# A nanobody against a bacterial helix-turn-helix domain protein

The target is a bacterial helix-turn-helix domain protein.

Target sequence: MKAARLETSPRLQRVLDYLSDGREHSTLDIVVGASVCAVNSCIAELRANGYHITCRREGDVWLYRLVARAEAA

Starting nanobody, numbered sequentially along the chain: QVQLQESGGGLVQAGGSLRLSCATSTHLSDLRVVAWFRQAPGKEREFVAVLRLLIDRPDYANSVKNRFTISRDNAKNTVYLQMNSLKPEDTAVYYCAASEGVVISPRAEEFDNWGQGTQVTVSS

Here is the predicted structure of the unmutated complex.
Amino acid sequence: MKAARLETSPRLQRVLDYLSDGREHSTLDIVVGASVCAVNSCIAELRANGYHITCRREGDVWLYRLVARAEAA
Amino acid sequence: QVQLQESGGGLVQAGGSLRLSCATSTHLSDLRVVAWFRQAPGKEREFVAVLRLLIDRPDYANSVKNRFTISRDNAKNTVYLQMNSLKPEDTAVYYCAASEGVVISPRAEEFDNWGQGTQVTVSS
């Protein structure tokens, strides 16, 4: 998969910065806090850029958390 | 290299307030993260507050939440820490730290640009 490059994507940078507190955030939290619309795409692209982002469900809500950066080659 | 200069420290009575300033040598738009840390004698530097400039989002250590406020003034290239309801345990040297890149977790070792520190002493 050819994801958008992090250094040229303001939306990916905002999502990365929002998740950088290491806490769990809902999809809606990310929409509001990082000013993005397509959270699923942003998460997939960040993962492709080497970031380890977990996802779990609590009730009807999905929670995302940035853990540790996977080594990028 | 970004140079940082803290000011505004001093001696204050418990329950009082101080505002710390961190003047930066570059425009704040050139930075991504500015944070405040503090270090009491014989202790490790601990996180106090962070401002993630790209998304204009503050975050705080639990021990200072609702008492301290981090903010900025782009025209003055300065970040502030407003400290209210001060307690003797807030006594420490307060350091400003900055990064031009993303900081995943605001730990001291994630920053390579530091000020010299300003002493805050809270008397009981």

No binder here has been made or assayed, and all structures and binding effects are computed.

## Step 1

After mutation of leucine 54 to isoleucine, arginine 57 to aspartate and isoleucine 104 to valine, the binder is predicted to lose affinity relative to the starting design, which remains the incumbent.

In the starting design, CDR2 residue Leu54 rests against target Gln13 and Arg14, and CDR3 residue Ile104 against target Leu66. Binder Arg57 lies on target Tyr18 and forms a salt bridge with Asp21. The variant has no reliable pose. An aspartate could repel target Asp21, but the three effects cannot be separated.

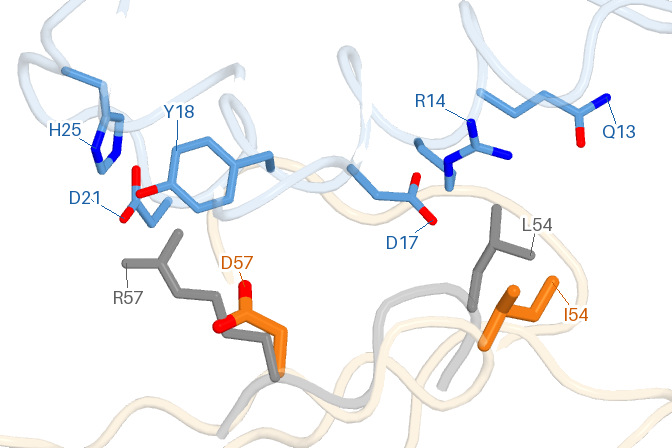
Arginine 57 to aspartate and leucine 54 to isoleucine, overlaid on the earlier pose near target Arg14, Tyr18 and Asp21, with old side chains gray, new ones orange and target residues blue. Dashes in these pictures mark polar contacts in a single prediction; some don't hold up in repeat predictions, and the text doesn't count them.

## Step 2

As a result of mutating valine 102 to tryptophan, predicted affinity decreases.

Val102, in CDR3, makes a nonpolar contact with target helix residue Leu16. With tryptophan, no dependable complex emerges, suggesting too little room for an indole ring.

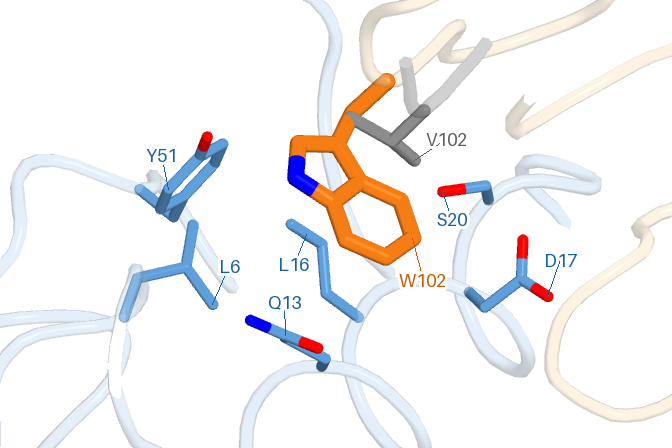
Valine 102 to tryptophan, beside target Leu16, Asp17 and Ser20.

## Step 3

Given aspartate 30 to asparagine, the variant is expected to roughly equal the incumbent in binding, and the mutation is not kept.

Neither side chain at this CDR1 position touches the target consistently, so the charge probably matters little.

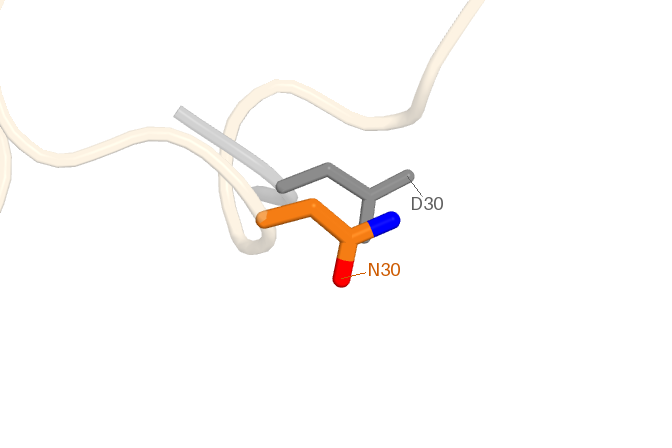
Aspartate 30 to asparagine, with no target residue close enough to draw.

## Step 4

The serine 105 to leucine variant is a stronger predicted binder than the incumbent and replaces it.

Ser105, in CDR3, only grazes target Ser20. Leu105 forms a backbone-to-backbone hydrogen bond with that residue and leans on target Asp21. Since the bond uses no side-chain atoms, the gain may come from how the loop sits.

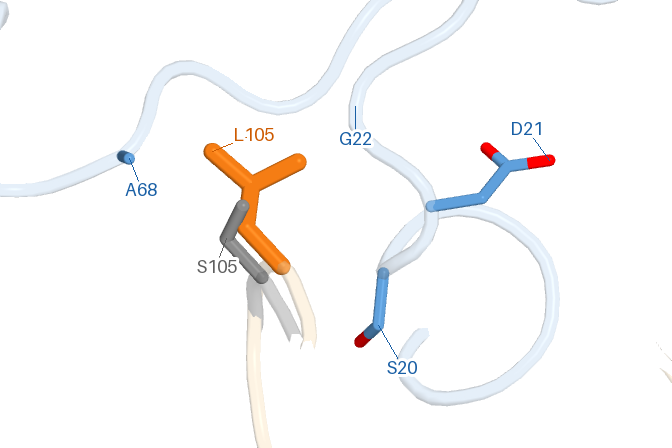
Serine 105 to leucine, near target Ser20, Asp21 and Gly22.

## Step 5

After arginine 32 to asparagine, arginine 52 to glutamate and valine 103 to tyrosine, the binder shows a large predicted loss in affinity.

Arg32, in CDR1, pairs with target Asp17 and hydrogen-bonds to the backbone of Gln13. Arg52, in CDR2, bonds to the backbone of target Ser20, which binder Val103 merely brushes. The variant finds no settled pose, plausibly because it gives up two long, cationic donors at an acidic surface.

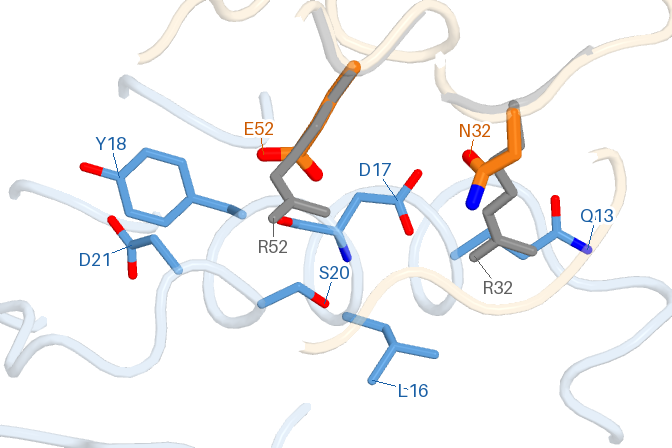
Arginine 52 to glutamate and arginine 32 to asparagine, overlaid on the earlier pose near target Gln13, Asp17 and Ser20.

## Step 6

With isoleucine 55 to valine, aspartate 59 to serine and leucine 105 to asparagine, computed affinity falls sharply.

In CDR2, Ile55 nestles among target Arg14, Asp17 and Tyr18, while Asp59 forms a salt bridge with target Arg23 despite lying near the like-charged Asp21. Reduced packing, the missing charge or a disturbed backbone bond at binder position 105 could each explain why the variant cannot be placed reliably.

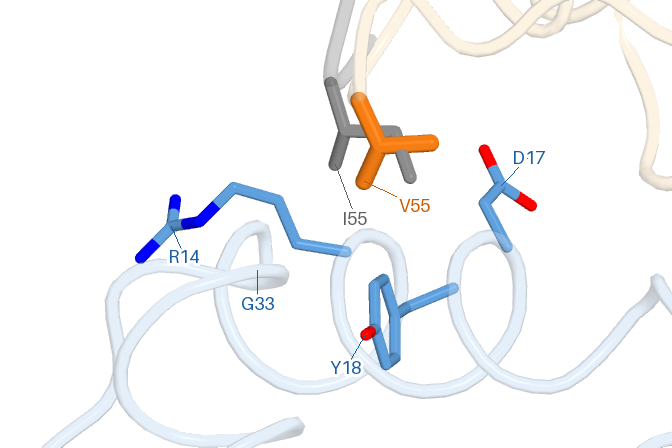
Isoleucine 55 to valine, among target Arg14, Asp17 and Tyr18.

## Step 7

Given isoleucine 104 to arginine, leucine 105 to aspartate and arginine 107 to lysine, the variant is expected to fall far short of the incumbent.

Binder Ile104 now sits against target Tyr51, Leu66 and Ala68, whereas Arg107 has no lasting contact. The mutations bring a charge to this largely nonpolar patch and an acid near target Asp21. Either might account for the lack of a credible pose.

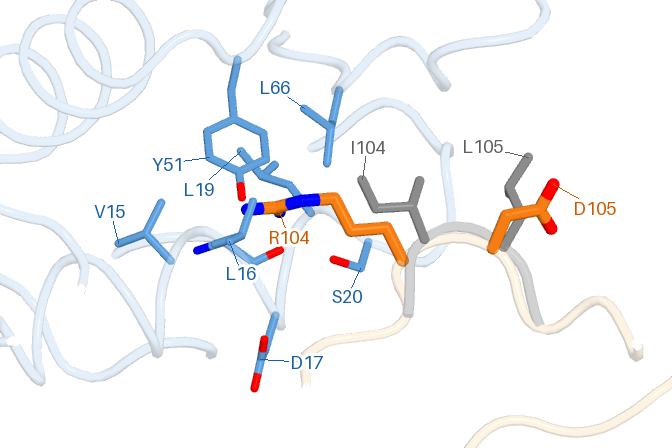
Isoleucine 104 to arginine and leucine 105 to aspartate, overlaid on the earlier pose near target Ser20, Tyr51 and Leu66.

## Step 8

The isoleucine 104 to leucine variant, set against the incumbent, is predicted to be a much weaker binder.

Moving a single branch in the side chain that meets target Tyr51, Leu66 and Ala68 leaves the binding mode uncertain. Hydrophobicity alone seems insufficient here, and shape or loop conformation probably matters too.

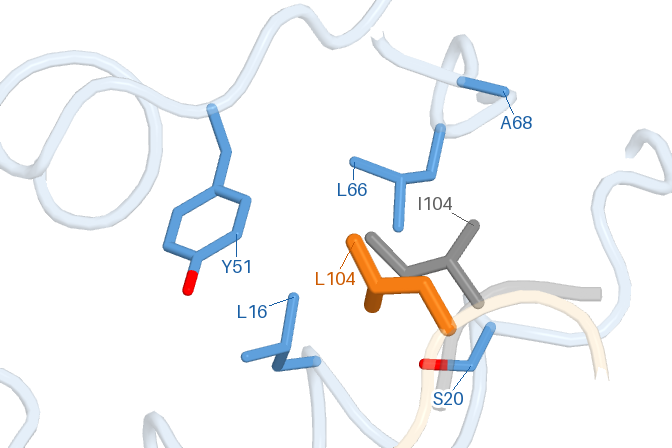
Isoleucine 104 to leucine, facing target Tyr51, Leu66 and Ala68.

## Step 9

After arginine 32 to asparagine, leucine 54 to phenylalanine and isoleucine 104 to leucine, the modelled binder loses much of its affinity.

Asparagine cannot keep the salt bridge to target Asp17, and phenylalanine adds bulk where binder Leu54 meets target Gln13. No convincing pose results, but Leu104 has that effect alone, so little is learned about the other two.

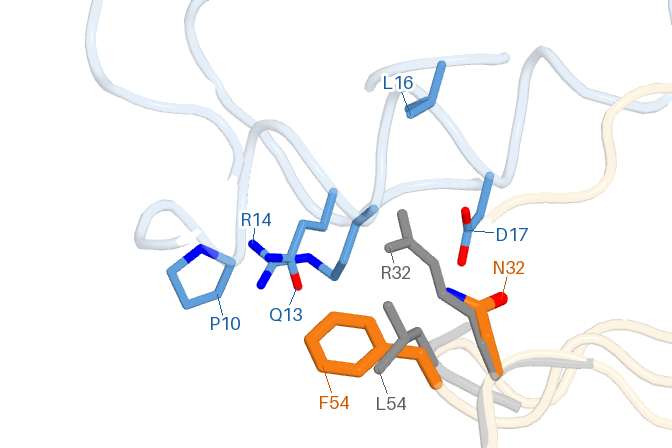
Leucine 54 to phenylalanine and arginine 32 to asparagine, overlaid on the earlier pose near target Gln13, Arg14 and Asp17.

## Step 10

As a result of arginine 52 to threonine, predicted affinity drops steeply.

Binder Arg52 lies against target Ser20 and hydrogen-bonds to its backbone. Threonine is probably too short to do either, and the complex becomes ill-defined. This single mutation points to the arginine as an anchor.

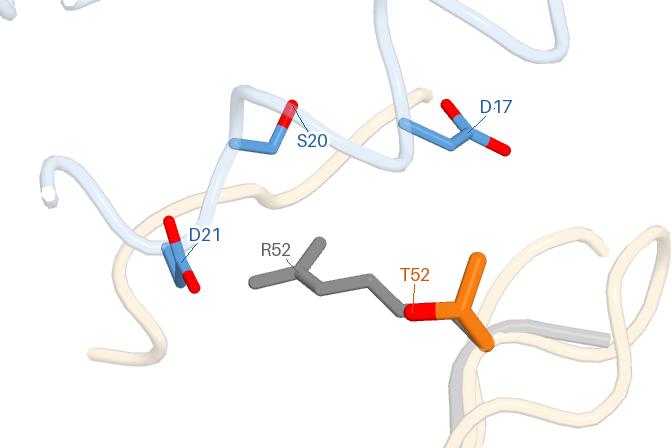
Arginine 52 to threonine, overlaid on the earlier pose near target Asp17, Ser20 and Asp21.

## Step 11

Given arginine 32 to lysine, arginine 57 to serine and aspartate 59 to asparagine, the variant is expected to bind far less well than the incumbent.

Lysine keeps the charge facing target Asp17 but offers different hydrogen-bond geometry. Serine offers little surface to target Tyr18, and asparagine cannot form a salt bridge with Arg23. The pose is unresolved, and no one mutation can be blamed.

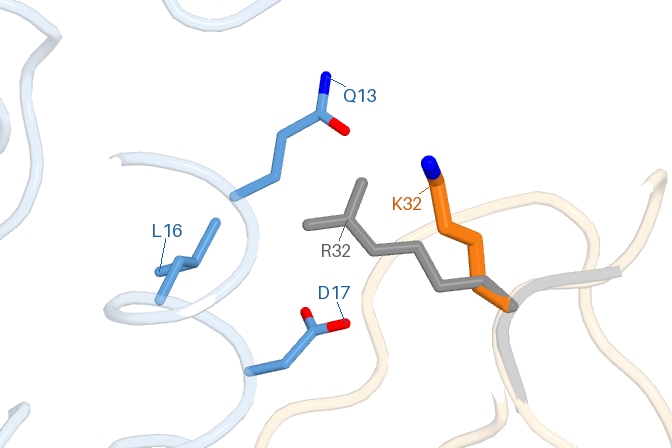
Arginine 32 to lysine, overlaid on the earlier pose near target Gln13, Leu16 and Asp17.

## Step 12

The variant with arginine 57 to lysine, glutamate 100 to lysine and isoleucine 104 to tryptophan is a stronger predicted binder and becomes the incumbent.

Binder Lys57 keeps the contact with target Tyr18 and adds a salt bridge to Asp21, which the incumbent's arginine had ceased to make. Trp104 leaves target Tyr51 but spreads across Ser20, Leu66, Val67, Ala68 and Arg69, and binder Glu110 pairs with that Arg69. Position 100 makes no persistent contact before or after. The broader packing and new ion pairs plausibly help, though none is isolated.

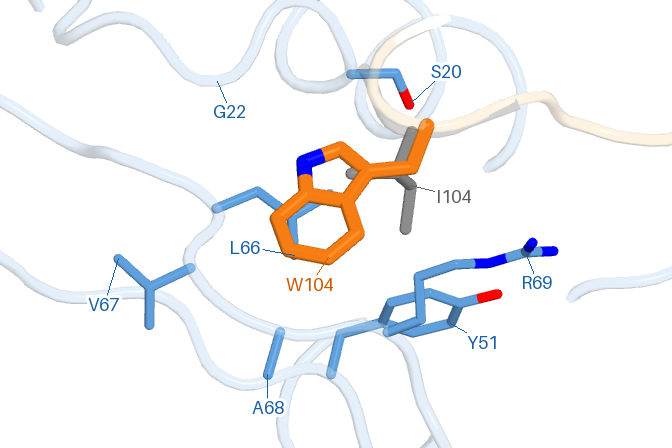
Isoleucine 104 to tryptophan, near target Ser20, Leu66, Val67, Ala68 and Arg69.

## Step 13

After valine 103 to tyrosine, the binder shows a large predicted loss in affinity.

Both side chains only skim target Ser20. Binder Arg52 gains a hydrogen bond to that serine, while Trp104 loses touch with it. These small shifts do not explain so large a loss.

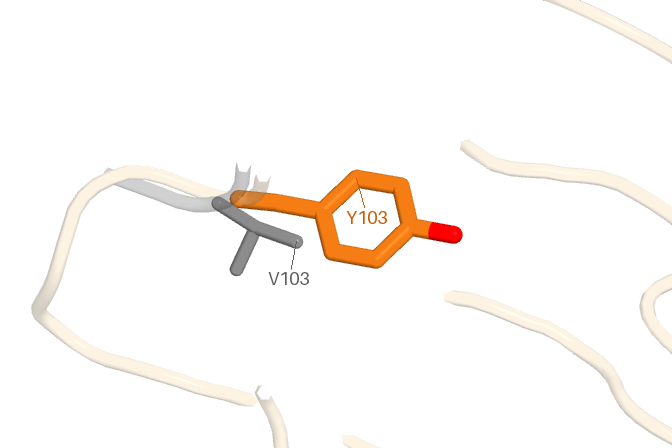
Valine 103 to tyrosine, with no target residue close enough to draw.

## Step 14

With arginine 32 to phenylalanine, lysine 57 to tyrosine and tryptophan 104 to tyrosine, computed affinity decreases greatly.

Neutral rings cannot sustain the salt bridges to target Asp17 and Asp21, and tyrosine offers less surface than tryptophan to the stretch from Leu66 to Arg69. Any of these could underlie the absence of a trustworthy pose.

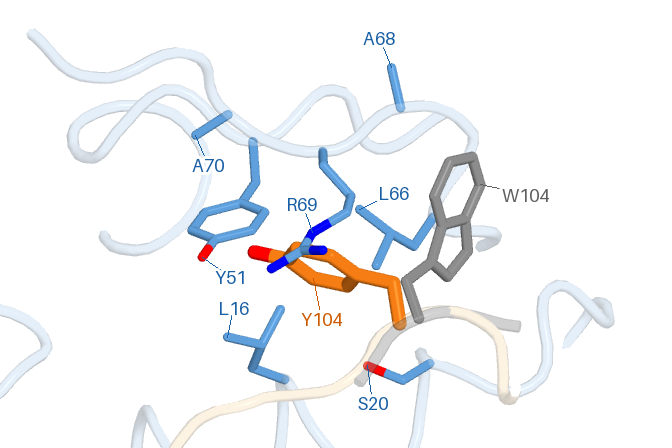
Tryptophan 104 to tyrosine, overlaid on the earlier pose near target Leu66, Ala68 and Arg69.

## Step 15

Given lysine 57 to arginine, valine 102 to alanine and tryptophan 104 to histidine, the variant is expected to fall well short of the incumbent.

No clear binding mode is found. Earlier incumbents tolerate Arg57, so the likelier causes are the smaller side chains facing target Leu16 and Leu66.

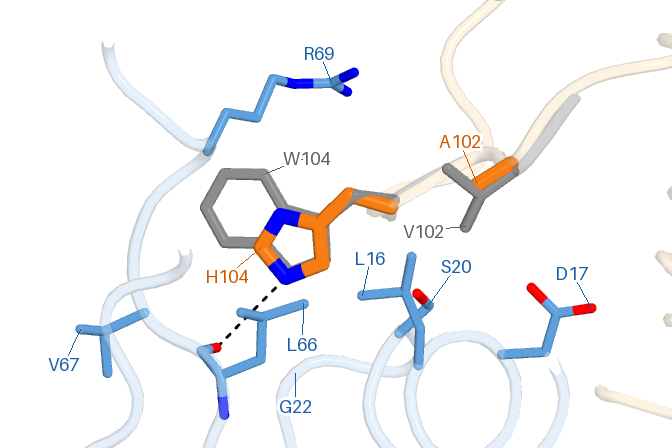
Tryptophan 104 to histidine and valine 102 to alanine, near target Leu16, Leu66 and Val67.

## Step 16

The leucine 105 to glycine variant is a stronger predicted binder than the incumbent and takes its place.

Gly105 gives up the packing on target Asp21 but retains the backbone bond to Ser20. Binder Arg52 now reaches Asp21 and gains a hydrogen bond to Ser20, and Val102 extends to target Asp17. The Glu110 salt bridge and the contact of Trp104 with target Ser20 are lost. Leucine's bulk thus appears dispensable, and its removal may let the neighbors settle closer.

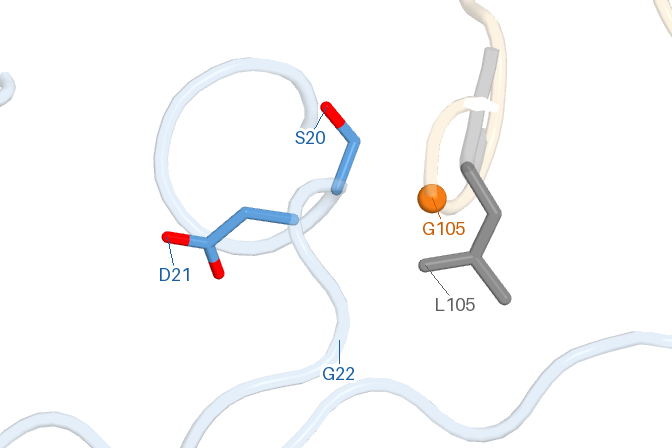
Leucine 105 to glycine, beside target Ser20, Asp21 and Gly22.

## Step 17

After arginine 32 to leucine, arginine 52 to glycine and arginine 107 to isoleucine, the binder is predicted to suffer a large loss in affinity.

Binder Arg107 hardly reaches target Ala68, but Arg32 pairs with target Asp17, and Arg52 bonds to both Asp17 and Ser20. Their replacements have no polar side chains, which probably explains why no firm pose is obtained.

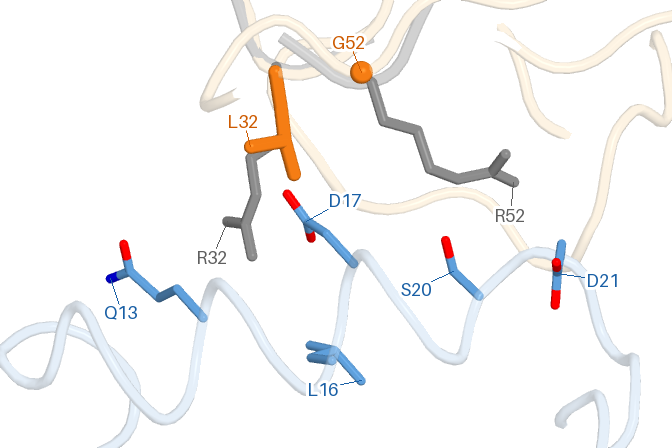
Arginine 32 to leucine and arginine 52 to glycine, overlaid on the earlier pose near target Gln13, Asp17 and Ser20.

## What the target asks of a binder

The best design is that of step 16, which carries Lys57, Lys100, Trp104 and Gly105. It has a confidently modelled interface and is predicted to bind far better than the starting nanobody.

Final sequence: QVQLQESGGGLVQAGGSLRLSCATSTHLSDLRVVAWFRQAPGKEREFVAVLRLLIDKPDYANSVKNRFTISRDNAKNTVYLQMNSLKPEDTAVYYCAASKGVVWGPRAEEFDNWGQGTQVTVSS

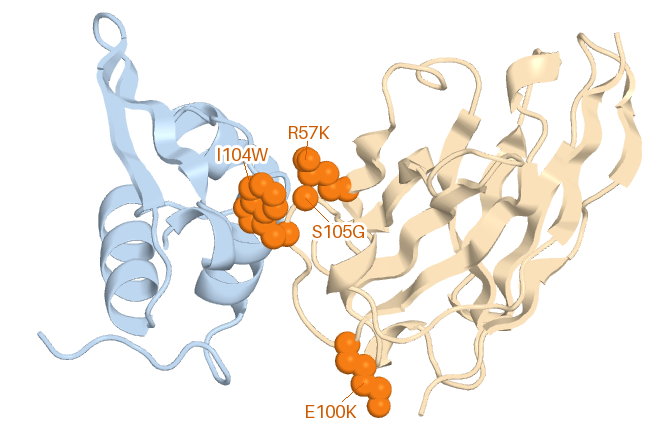
The final complex, with the target pale blue, the binder pale orange and side chains that differ from the start as orange spheres.

The predictions favor long, cationic side chains along the target's helix and the following loop: binder Arg32 at Asp17, Arg52 at Ser20 and Lys57 at Asp21. Of these, only Arg52 is tested alone. Binder Asp59 complements target Arg23, and the aliphatic Leu54, Ile55 and Val102 cover the helix from Gln13 to Tyr18.

In CDR3, the models favor tryptophan at 104, lying along target Leu66 to Ala68 and hydrogen-bonding to the Leu66 backbone. At 105 they favor glycine, with its backbone bonded to target Ser20.

They disfavor tryptophan at binder position 102, tyrosine at 103, leucine at 104 and threonine at 52. Removing the positive charges that face target Asp17 and Asp21 also looks unfavorable, though that evidence comes mostly from combined mutations.